An isoleucine on a β-strand marks the middle of this site on HPr, a phosphocarrier protein from Bacillales, with polar strand residues, loops and part of a helix around it. The binder was an antibody Fv. All structures and outcomes here were predicted by computation, and none was measured.

Target: MKEQSVIVQLESGLHARPASEFVSAAQRFSSKISLQVGDKTVDGKSILGILSLAVAKGTQVVVQADGQDEEEAVRALTSILASAQ

Starting Fv: VH: EVQLVESGGGLVQPGGSLRLSCAASGFTFDDFQMHWVRQAPGKGLEWVAYIYPDLGAKYYADSVKGRFTISADTSKNTAYLQMNSLRAEDTAVYYCAREGVRRKYIGLDYWGQGTLVTVSS VL: DIQMTQSPSSLSASVGDRVTITCRASQSVGSLLAWYQQKPGKAPKLLIYSYSNLQSGVPSRFSGSRSGTDFTLTISSLQPEDFATYYCQQSKKVPFTFGQGTKVEIK

Folding the sequences together gives this model.
């Protein structure tokens, strides 16, 4: 398992289109993907899960991946969260 | 052994500029996030700025936004804080600190010894 | 911004006493709270991360707990070397605010 913390740079956080783009990217990896904010952990491949976190710009999150492509997945997904839109 | 060494503090007039450096050693610099935290004489700790050197992400406290710029040079394992338009209330000891990227290590686990910035006429 | 309010601002206690310091967040920070110890003339030192986990090398007399948005640092048996100022800090959302500090003095 690999995990990495990152502070979200996305102007709209993980709402609507950015949430859909994150989920789509996560679904391309064979690893199990989780996103954690504080106490809450959700399936990173679930649009309903991601939206339930209500992640805003400036929030510290942890991306977790467990699988054969776990390292590539963590790098790719944290890069999405760290990009300015 | 993890070490963070700040430098660049000193006496400066209001409106002046200073550049602080934080030289890091003993760890893979790109795997960590760097923070600046300041402490005015006799006062508490105030978070100032954040950078994730590998990804280039940055954030600033409102009190310094537009005046301070955080940056990093990964080839030198060094973070910087460029401070412009300095004010008397910026007088403080400035610490750099690192933050691990793994879930269980979220917190400022290593700090430098600090560098004093005095803004006075 | 998330405000962190510590209480008390200072306290005096004897060696061997149980000491508690509280930190209240103005909104939920989940588990993302750390405690720091700072001795005069020195940099802060991380004591506790994720509200309850002891940093390596920290004595077991230190512990952290949480009830909702209220966080507590406990020193089960105060020692002379525990004379210091203690700060909480939230790391849920920027700006990553500190509490104002609690100065612990040993009688």
């Amino acid at each position: 398992m690999k995990e990495q913390s990152v502070i979200v740079q996305l102007e709209s956080g993980l709402h609507a289109r950015p949430a859909s783009e994150f989920v789509s990217a996560a679904q391309r990896f064979s690893s199990k993907i989780s996103l954690q904010v504080g106490d809450k952990t959700v399936d990173g491949k679930s649009i309903l899960g991601i939206l339930s976190l209500a992640v805003a710009k400036g929030t510290q999150v942890v991306v977790q991946a467990d699988g054969q492509d776990e390292e590539e997945a963590v790098r790719a997904l944290t890069s999405i969260l760290a990009s300015a839109q | 052994e993890v070490q963070l060494v700040e430098s660049g503090g000193g006496l400066v007039q209001p409106g002046g500029s200073l550049r602080l450096s934080c030289a890091a050693s003993g760890f893979t610099f790109d795997d960590f996030q760097m923070h600046w935290v300041r402490q005015a004489p006799g006062k508490g700790l105030e978070w100032v700025a954040y950078i994730y050197p590998d990804l280039g992400a940055k954030y600033y406290a409102d009190s310094v936004k537009g005046r301070f710029t955080i940056s990093a040079d990964t080839s030198k394992n060094t973070a910087y804080l460029q401070m412009n338009s300095l004010r008397a209330e910026d007088t403080a000891v400035y610490y750099c600190a690192r933050e691990g990227v793994r879930r269980k290590y979220i917190g400022l686990d290593y700090w430098g010894q600090g560098t004093l910035v005095t803004v006075s006429s | 911004d998330i405000q962190m309010t510590q209480s008390p601002s200072s306290l005096s206690a004897s060696v061997g006493d149980r000491v508690t310091i509280t930190c209240r967040a103005s909104q939920s920070v989940g588990s993302l709270l750390a405690w720091y110890q700072q001795k005069p003339g020195k940099a802060p030192k991380l004591l506790i991360y994720s509200y309850s986990n002891l940093q390596s090398g920290v004595p077991s007399r230190f512990s952290g707990s949480r009830s909702g948005t209220d966080f507590t640092l406990t020193i089960s048996s105060l020692q002379p070397e525990d004379f210091a100022t203690y700060y909480c800090q939230q790391s849920k959302k920027v700006p990553f605010t500190f509490g104002q500090g609690t100065k612990v003095e040993i009688k």

Numbering is sequential along each chain. Antibody residues and swaps carry VH or VL, and unprefixed residues belong to HPr. At the start, VH Y50, VH Y59, VL V94 and VL F96 surrounded I7, while CDR-H3 ran along the strand containing S5.

## Mutant 1: VH E99N, VL K92L

VH E99 in CDR-H3 grazed Q60. VL K92 in CDR-L3 lay against V37 and made a main-chain hydrogen bond with Q60. The double swap was predicted to enhance affinity and became the running best. VH N99 still only grazed Q60, and VL L92 kept the bond but left V37. The contacts did not explain the gain, though both swaps removed a charge near Q60.

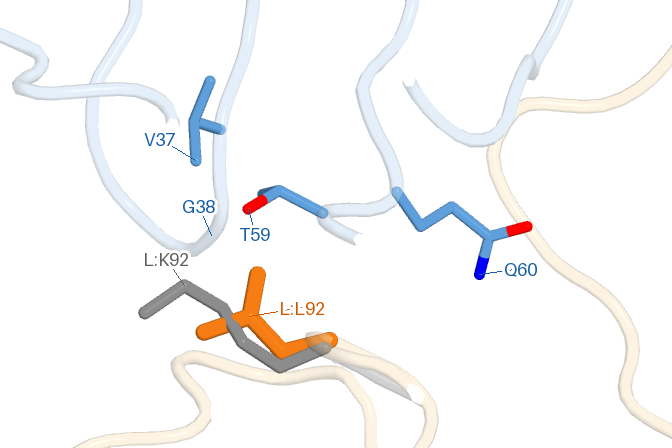
VL K92L beside V37 and Q60, with the old side chain gray, the new one orange and target residues blue. Each close-up shows one of several predicted models, with close polar atoms joined by dashes; the description keeps to bonds found in a majority of the models.

## Mutant 2: VL G30N

VL G30 in CDR-L1 only brushed G38 and D39. With asparagine in place, the binder was predicted to outbind the running best, and the swap was kept. VL N30 packed against G38 and hydrogen-bonded to the backbone of V37 and D39. Its amide probably supplied partners for this loop's exposed main chain, which glycine could not reach.

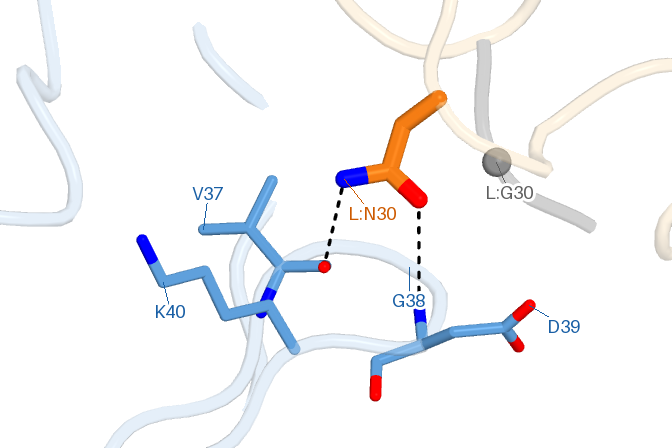
VL G30N beside V37, G38 and D39.

## Mutant 3: VH L55I, VL L92R

VH L55 in CDR-H2 rested on V6 and on T78 and A82 of the helix, while VL L92 bonded to Q60 through its backbone. Predicted affinity came out far behind the running best. VH I55 retained only A82, and VL R92 kept its bond. The β-branched isoleucine may have fitted poorly, or the restored positive charge may have been costly.

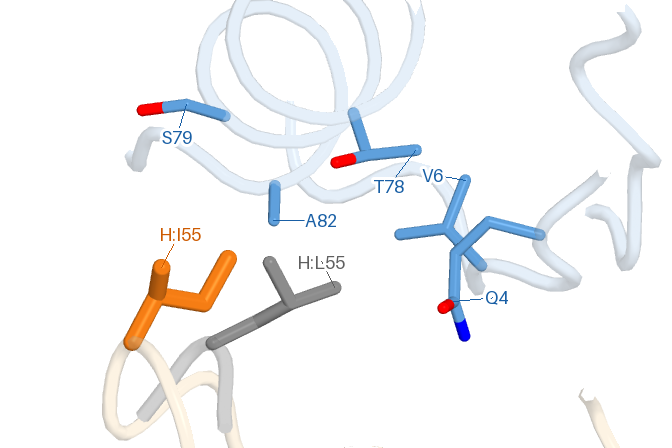
VH L55I near V6, T78 and A82.

## Mutant 4: VH L55F, VH Y105H, VL S31H

Besides the leucine on the helix, these swaps replaced VH Y105, which packed on Q60 and bonded through its backbone to S5, and VL S31, which bonded to the D39 backbone. The modelled result was a large loss of affinity. VH F55 traded V6 for S79, VH H105 held no stable contact, and VL H31 touched only G38. VH R103 also lost its main-chain pairing with S5, suggesting a loosened CDR-H3.

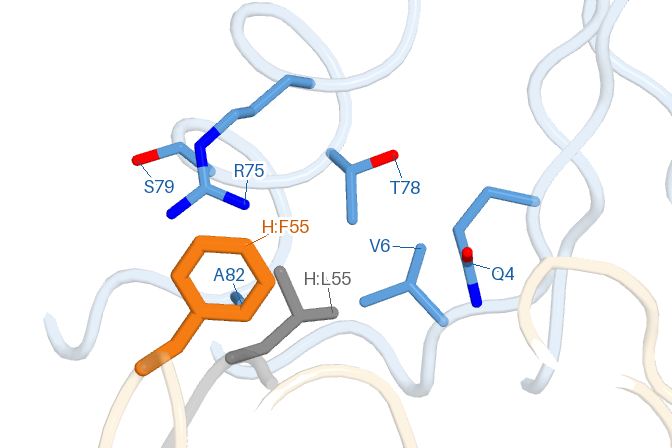
VH L55F near V6, T78, S79 and A82.

## Mutant 5: VH L55Q, VH R103L, VL V94Y

VH L55 covered V6 and the helix, VH R103 bonded to Q4 and S5, and VL V94 packed on I7 and G58. The mutant was predicted to underperform the running best by a wide margin. VH Q55 gained a hydrogen bond to T78 but left V6 and A82, VH L103 moved to Q36, G38 and V62, and VL Y94 lost I7. Any of these losses could have contributed.

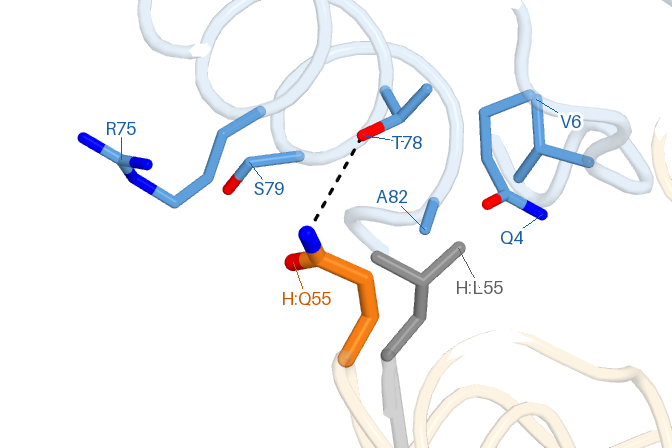
VH L55Q near V6, T78, S79 and A82.

## Mutant 6: VH L55W, VH Y105D, VL L32F

The original residues touched V6 and the helix, S5 and Q60, and G38, respectively. Computed affinity fell far behind the running best. The complex could not be modelled reliably, so no contacts could account for the drop.

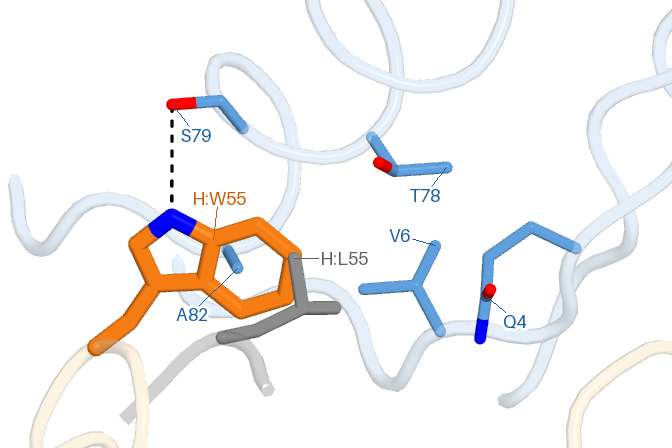
VH L55W near V6, T78 and A82.

## Mutant 7: VH K104R, VL S31N

VH K104 formed a salt bridge with E3, and VL S31 bonded to the D39 backbone. The pair was predicted to be about affinity-neutral and was not kept. VH R104 preserved the bridge and added V62 and a hydrogen bond to Q36, while VL N31 added G38. Contacts with Q9 from VH Y50 and VH A57 disappeared, perhaps offsetting these gains.

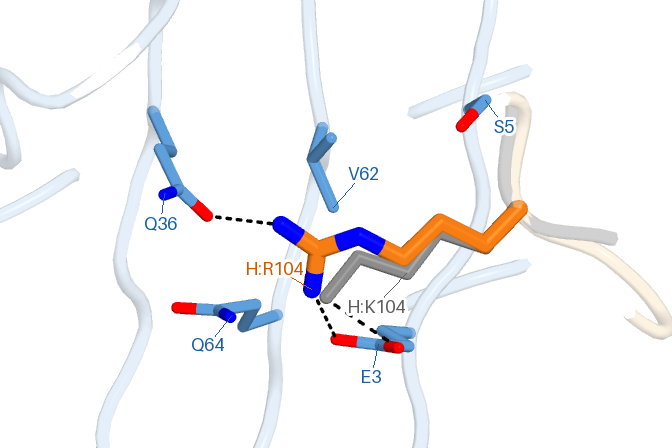
VH K104R near E3, Q36 and V62.

## Mutant 8: VH A57I, VL S31N

VH A57 in CDR-H2 lay against Q9, and VL S31 held D39. With both replaced, the binder was expected to underperform the running best. VH I57 turned to A82, while VH L55 lost A82 and V6, suggesting that isoleucine crowded its neighbour. VL N31 packed on G38 and D39 without the hydrogen bond.

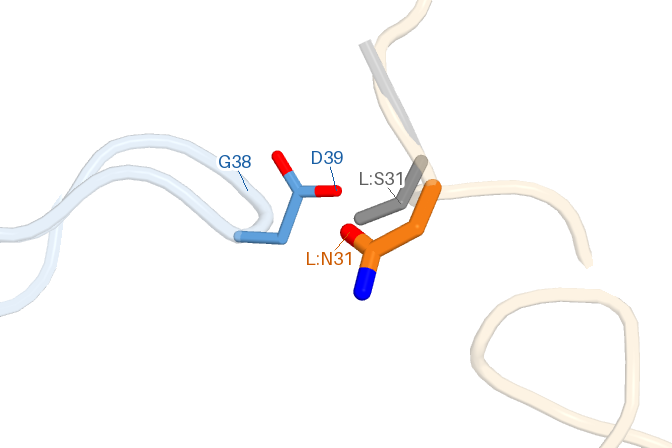
VL S31N beside G38 and D39.

## Mutant 9: VH Y52E, VH Y105S

VH Y52 hydrogen-bonded to Q4, and VH Y105 engaged S5 and Q60. Predicted affinity came out behind the running best. Neither new residue kept a stable contact, and VH R103 also let go of Q4. Removing two aromatic rings probably left the strand less well covered.

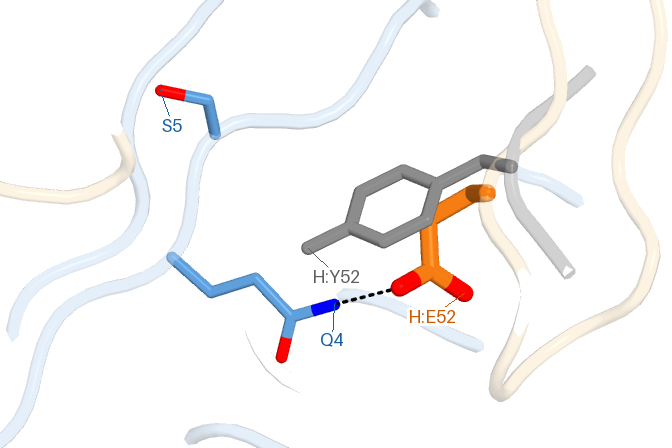
VH Y52E near Q4 and S5.

## Mutant 10: VH A57N

The alanine's packing partner was Q9. This swap was computed to leave affinity about unchanged and was not kept. VH N57 hydrogen-bonded to Q9 and touched A82. A new bond at a polar edge may merely have replaced one to water.

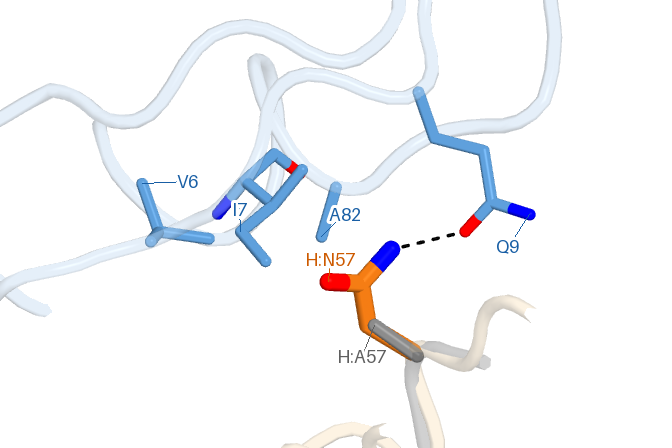
VH A57N near Q9 and A82.

## Mutant 11: VH Q33H, VH Y50V

VH Q33 in CDR-H1 bonded to Q60, while VH Y50 packed on I7 and bonded to Q9. The mutant was predicted to bind less well than the running best. VH H33 engaged S5 instead, and VH V50 scarcely reached I7. Valine was probably too short, and new contacts from VH Y52 to V6 and I7 apparently did not compensate.

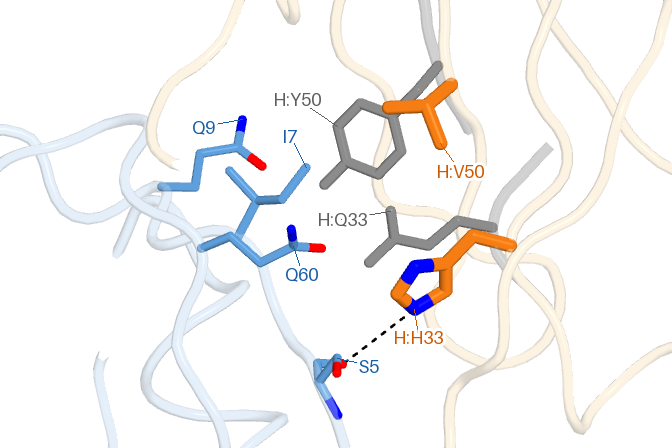
VH Q33H and VH Y50V near S5, I7, Q9 and Q60.

## Mutant 12: VH D54I

VH D54 in CDR-H2 made only glancing contact with Q4 and R75. The predicted affinity of the swap came out ahead, making it the running best. VH I54 had no lasting target contact, but VH Q33 switched from Q60 to S5, and VH Y52 gained V6 as VH L55 left it. The benefit was probably indirect, through resettling of the loops.

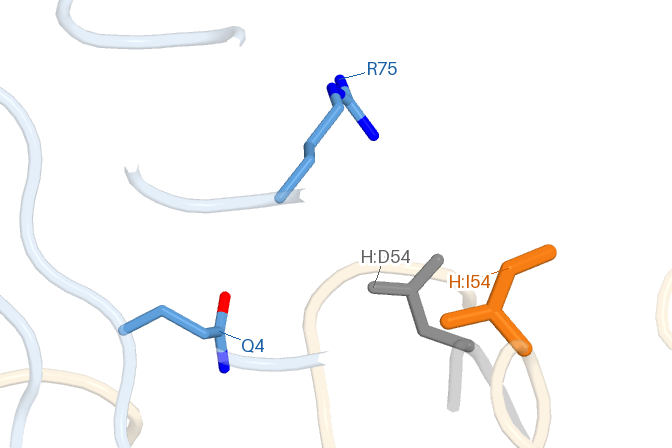
VH D54I near Q4 and R75.

## Mutant 13: VL Q55A

VL Q55 in CDR-L2 sat away from the target. The swap was predicted to be roughly affinity-neutral and was not adopted. Alanine made no contact either, consistent with a position outside the interface.

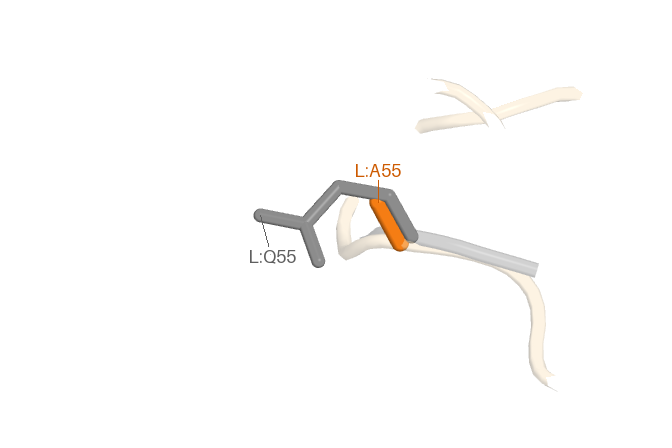
VL Q55A, with no target residue close enough to be drawn.

## Mutant 14: VH F29D, VH K104R, VL S31N

In the running best, neither VH F29 nor VH K104 had a stable target contact, and VL S31 still held D39. The triple mutant was predicted to outbind it, and all three swaps were kept. VH R104 formed a salt bridge with E3, bonded to Q36 and packed on V62. VL N31 added G38, and VH D29 stayed off the target. Arginine may have helped more than in mutant 7 because it now restored a missing bridge, but no swap was tested alone.

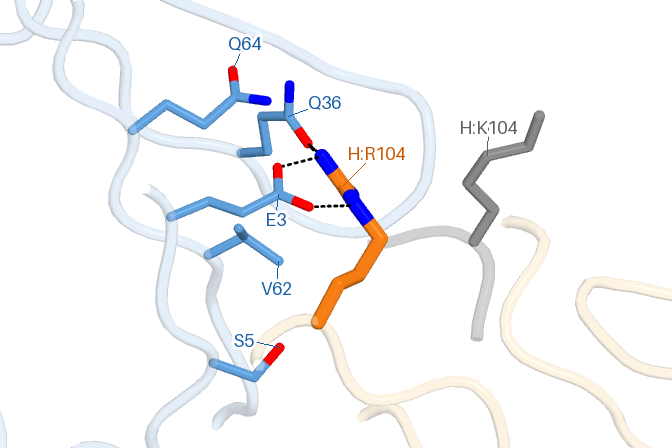
VH K104R near E3, Q36 and V62, with the old binder laid onto the new pose.

## Mutant 15: VH Y50E, VH R104Q

VH Y50 packed on I7, and VH R104 spanned E3, Q36 and V62. Modelled affinity came out far behind the running best. VH E50 hardly touched I7 or Q60, and VH Q104 kept only Q36. Likely costs were the lost salt bridge and a carboxylate placed beside nonpolar I7.

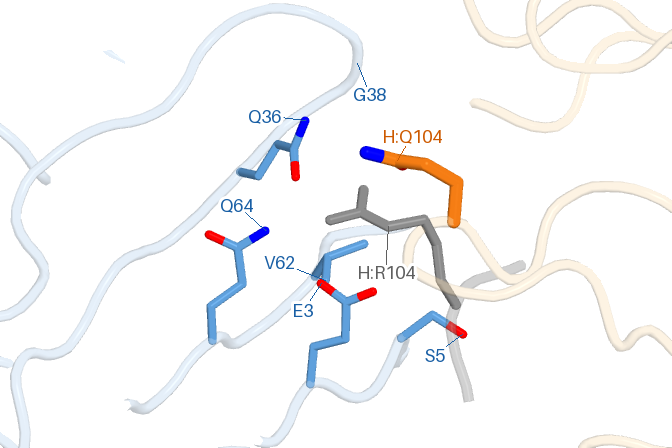
VH R104Q near E3, Q36 and V62.

## Mutant 16: VH L55N, VH A57Y

VH L55 now packed on S79 and A82 and made a main-chain bond with A84, while VH A57 touched Q9. The pair was predicted to reduce affinity sharply. VH N55 withdrew from the helix, and VH Y57 moved onto V6 and A82. The tyrosine was apparently a poor substitute for the leucine's packing.

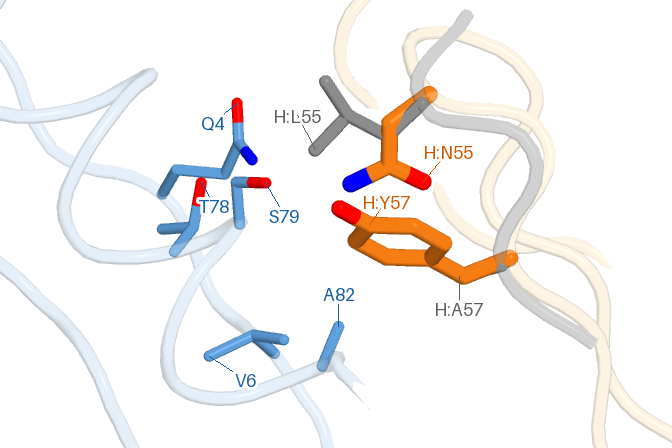
VH L55N and VH A57Y near V6, S79 and A82, with the old binder laid onto the new pose.

## Mutant 17: VH D31G

VH D31 in CDR-H1 skimmed Q4. With glycine in place, the binder was predicted to roughly match the running best, which was retained. VH G31 also only skimmed Q4, suggesting that the side chain contributed little.

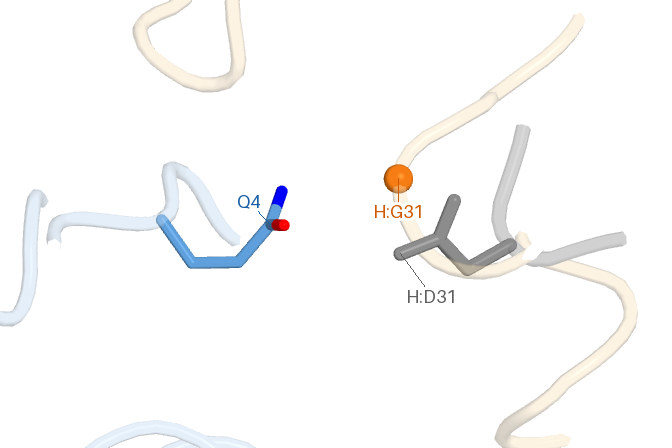
VH D31G near Q4.

## The final design and the site's preferences

Mutant 14 was the best design overall, predicted to bind far better than the start through a confidently modelled interface. It carried VH F29D, D54I, E99N and K104R, and VL G30N, S31N and K92L.

Final Fv: VH: EVQLVESGGGLVQPGGSLRLSCAASGFTDDDFQMHWVRQAPGKGLEWVAYIYPILGAKYYADSVKGRFTISADTSKNTAYLQMNSLRAEDTAVYYCARNGVRRRYIGLDYWGQGTLVTVSS VL: DIQMTQSPSSLSASVGDRVTITCRASQSVNNLLAWYQQKPGKAPKLLIYSYSNLQSGVPSRFSGSRSGTDFTLTISSLQPEDFATYYCQQSLKVPFTFGQGTKVEIK

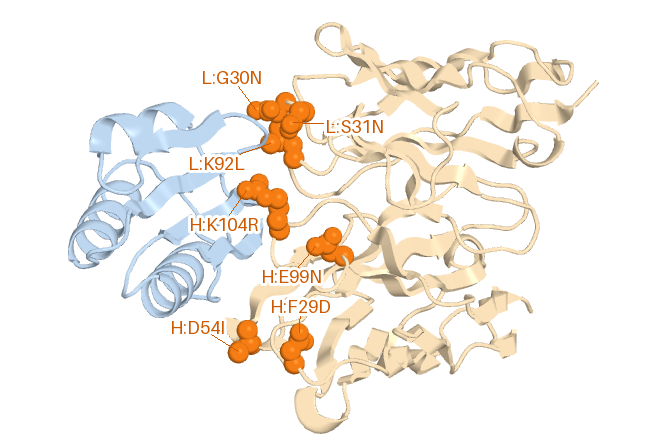
The final complex, with HPr pale blue, the Fv pale orange and side chains that differ from the start as orange spheres.

The predictions favored aromatic and nonpolar side chains around I7, supplied by VH Y50, VH Y59, VL V94 and VL F96. Along the rest of that strand, they favored VH Y52 on V6, VH R103 on Q4 and S5, and VH Y105 between S5 and Q60. A long cation at VH 104 suited E3, with arginine also reaching Q36 and V62. The V37–D39 loop suited small hydrogen-bonding side chains, most clearly asparagine at VL 30. The helix around A82 was best served by leucine at VH 55, with a small neighbour at VH 57.

The predictions argued against replacing VH L55, VH Y105 or VH Y50, putting bulk at VH 57, and removing the charge at VH 104, although each was tested only alongside other swaps. They also favored uncharged residues at VH 54 and, less certainly, at VH 99 and VL 92.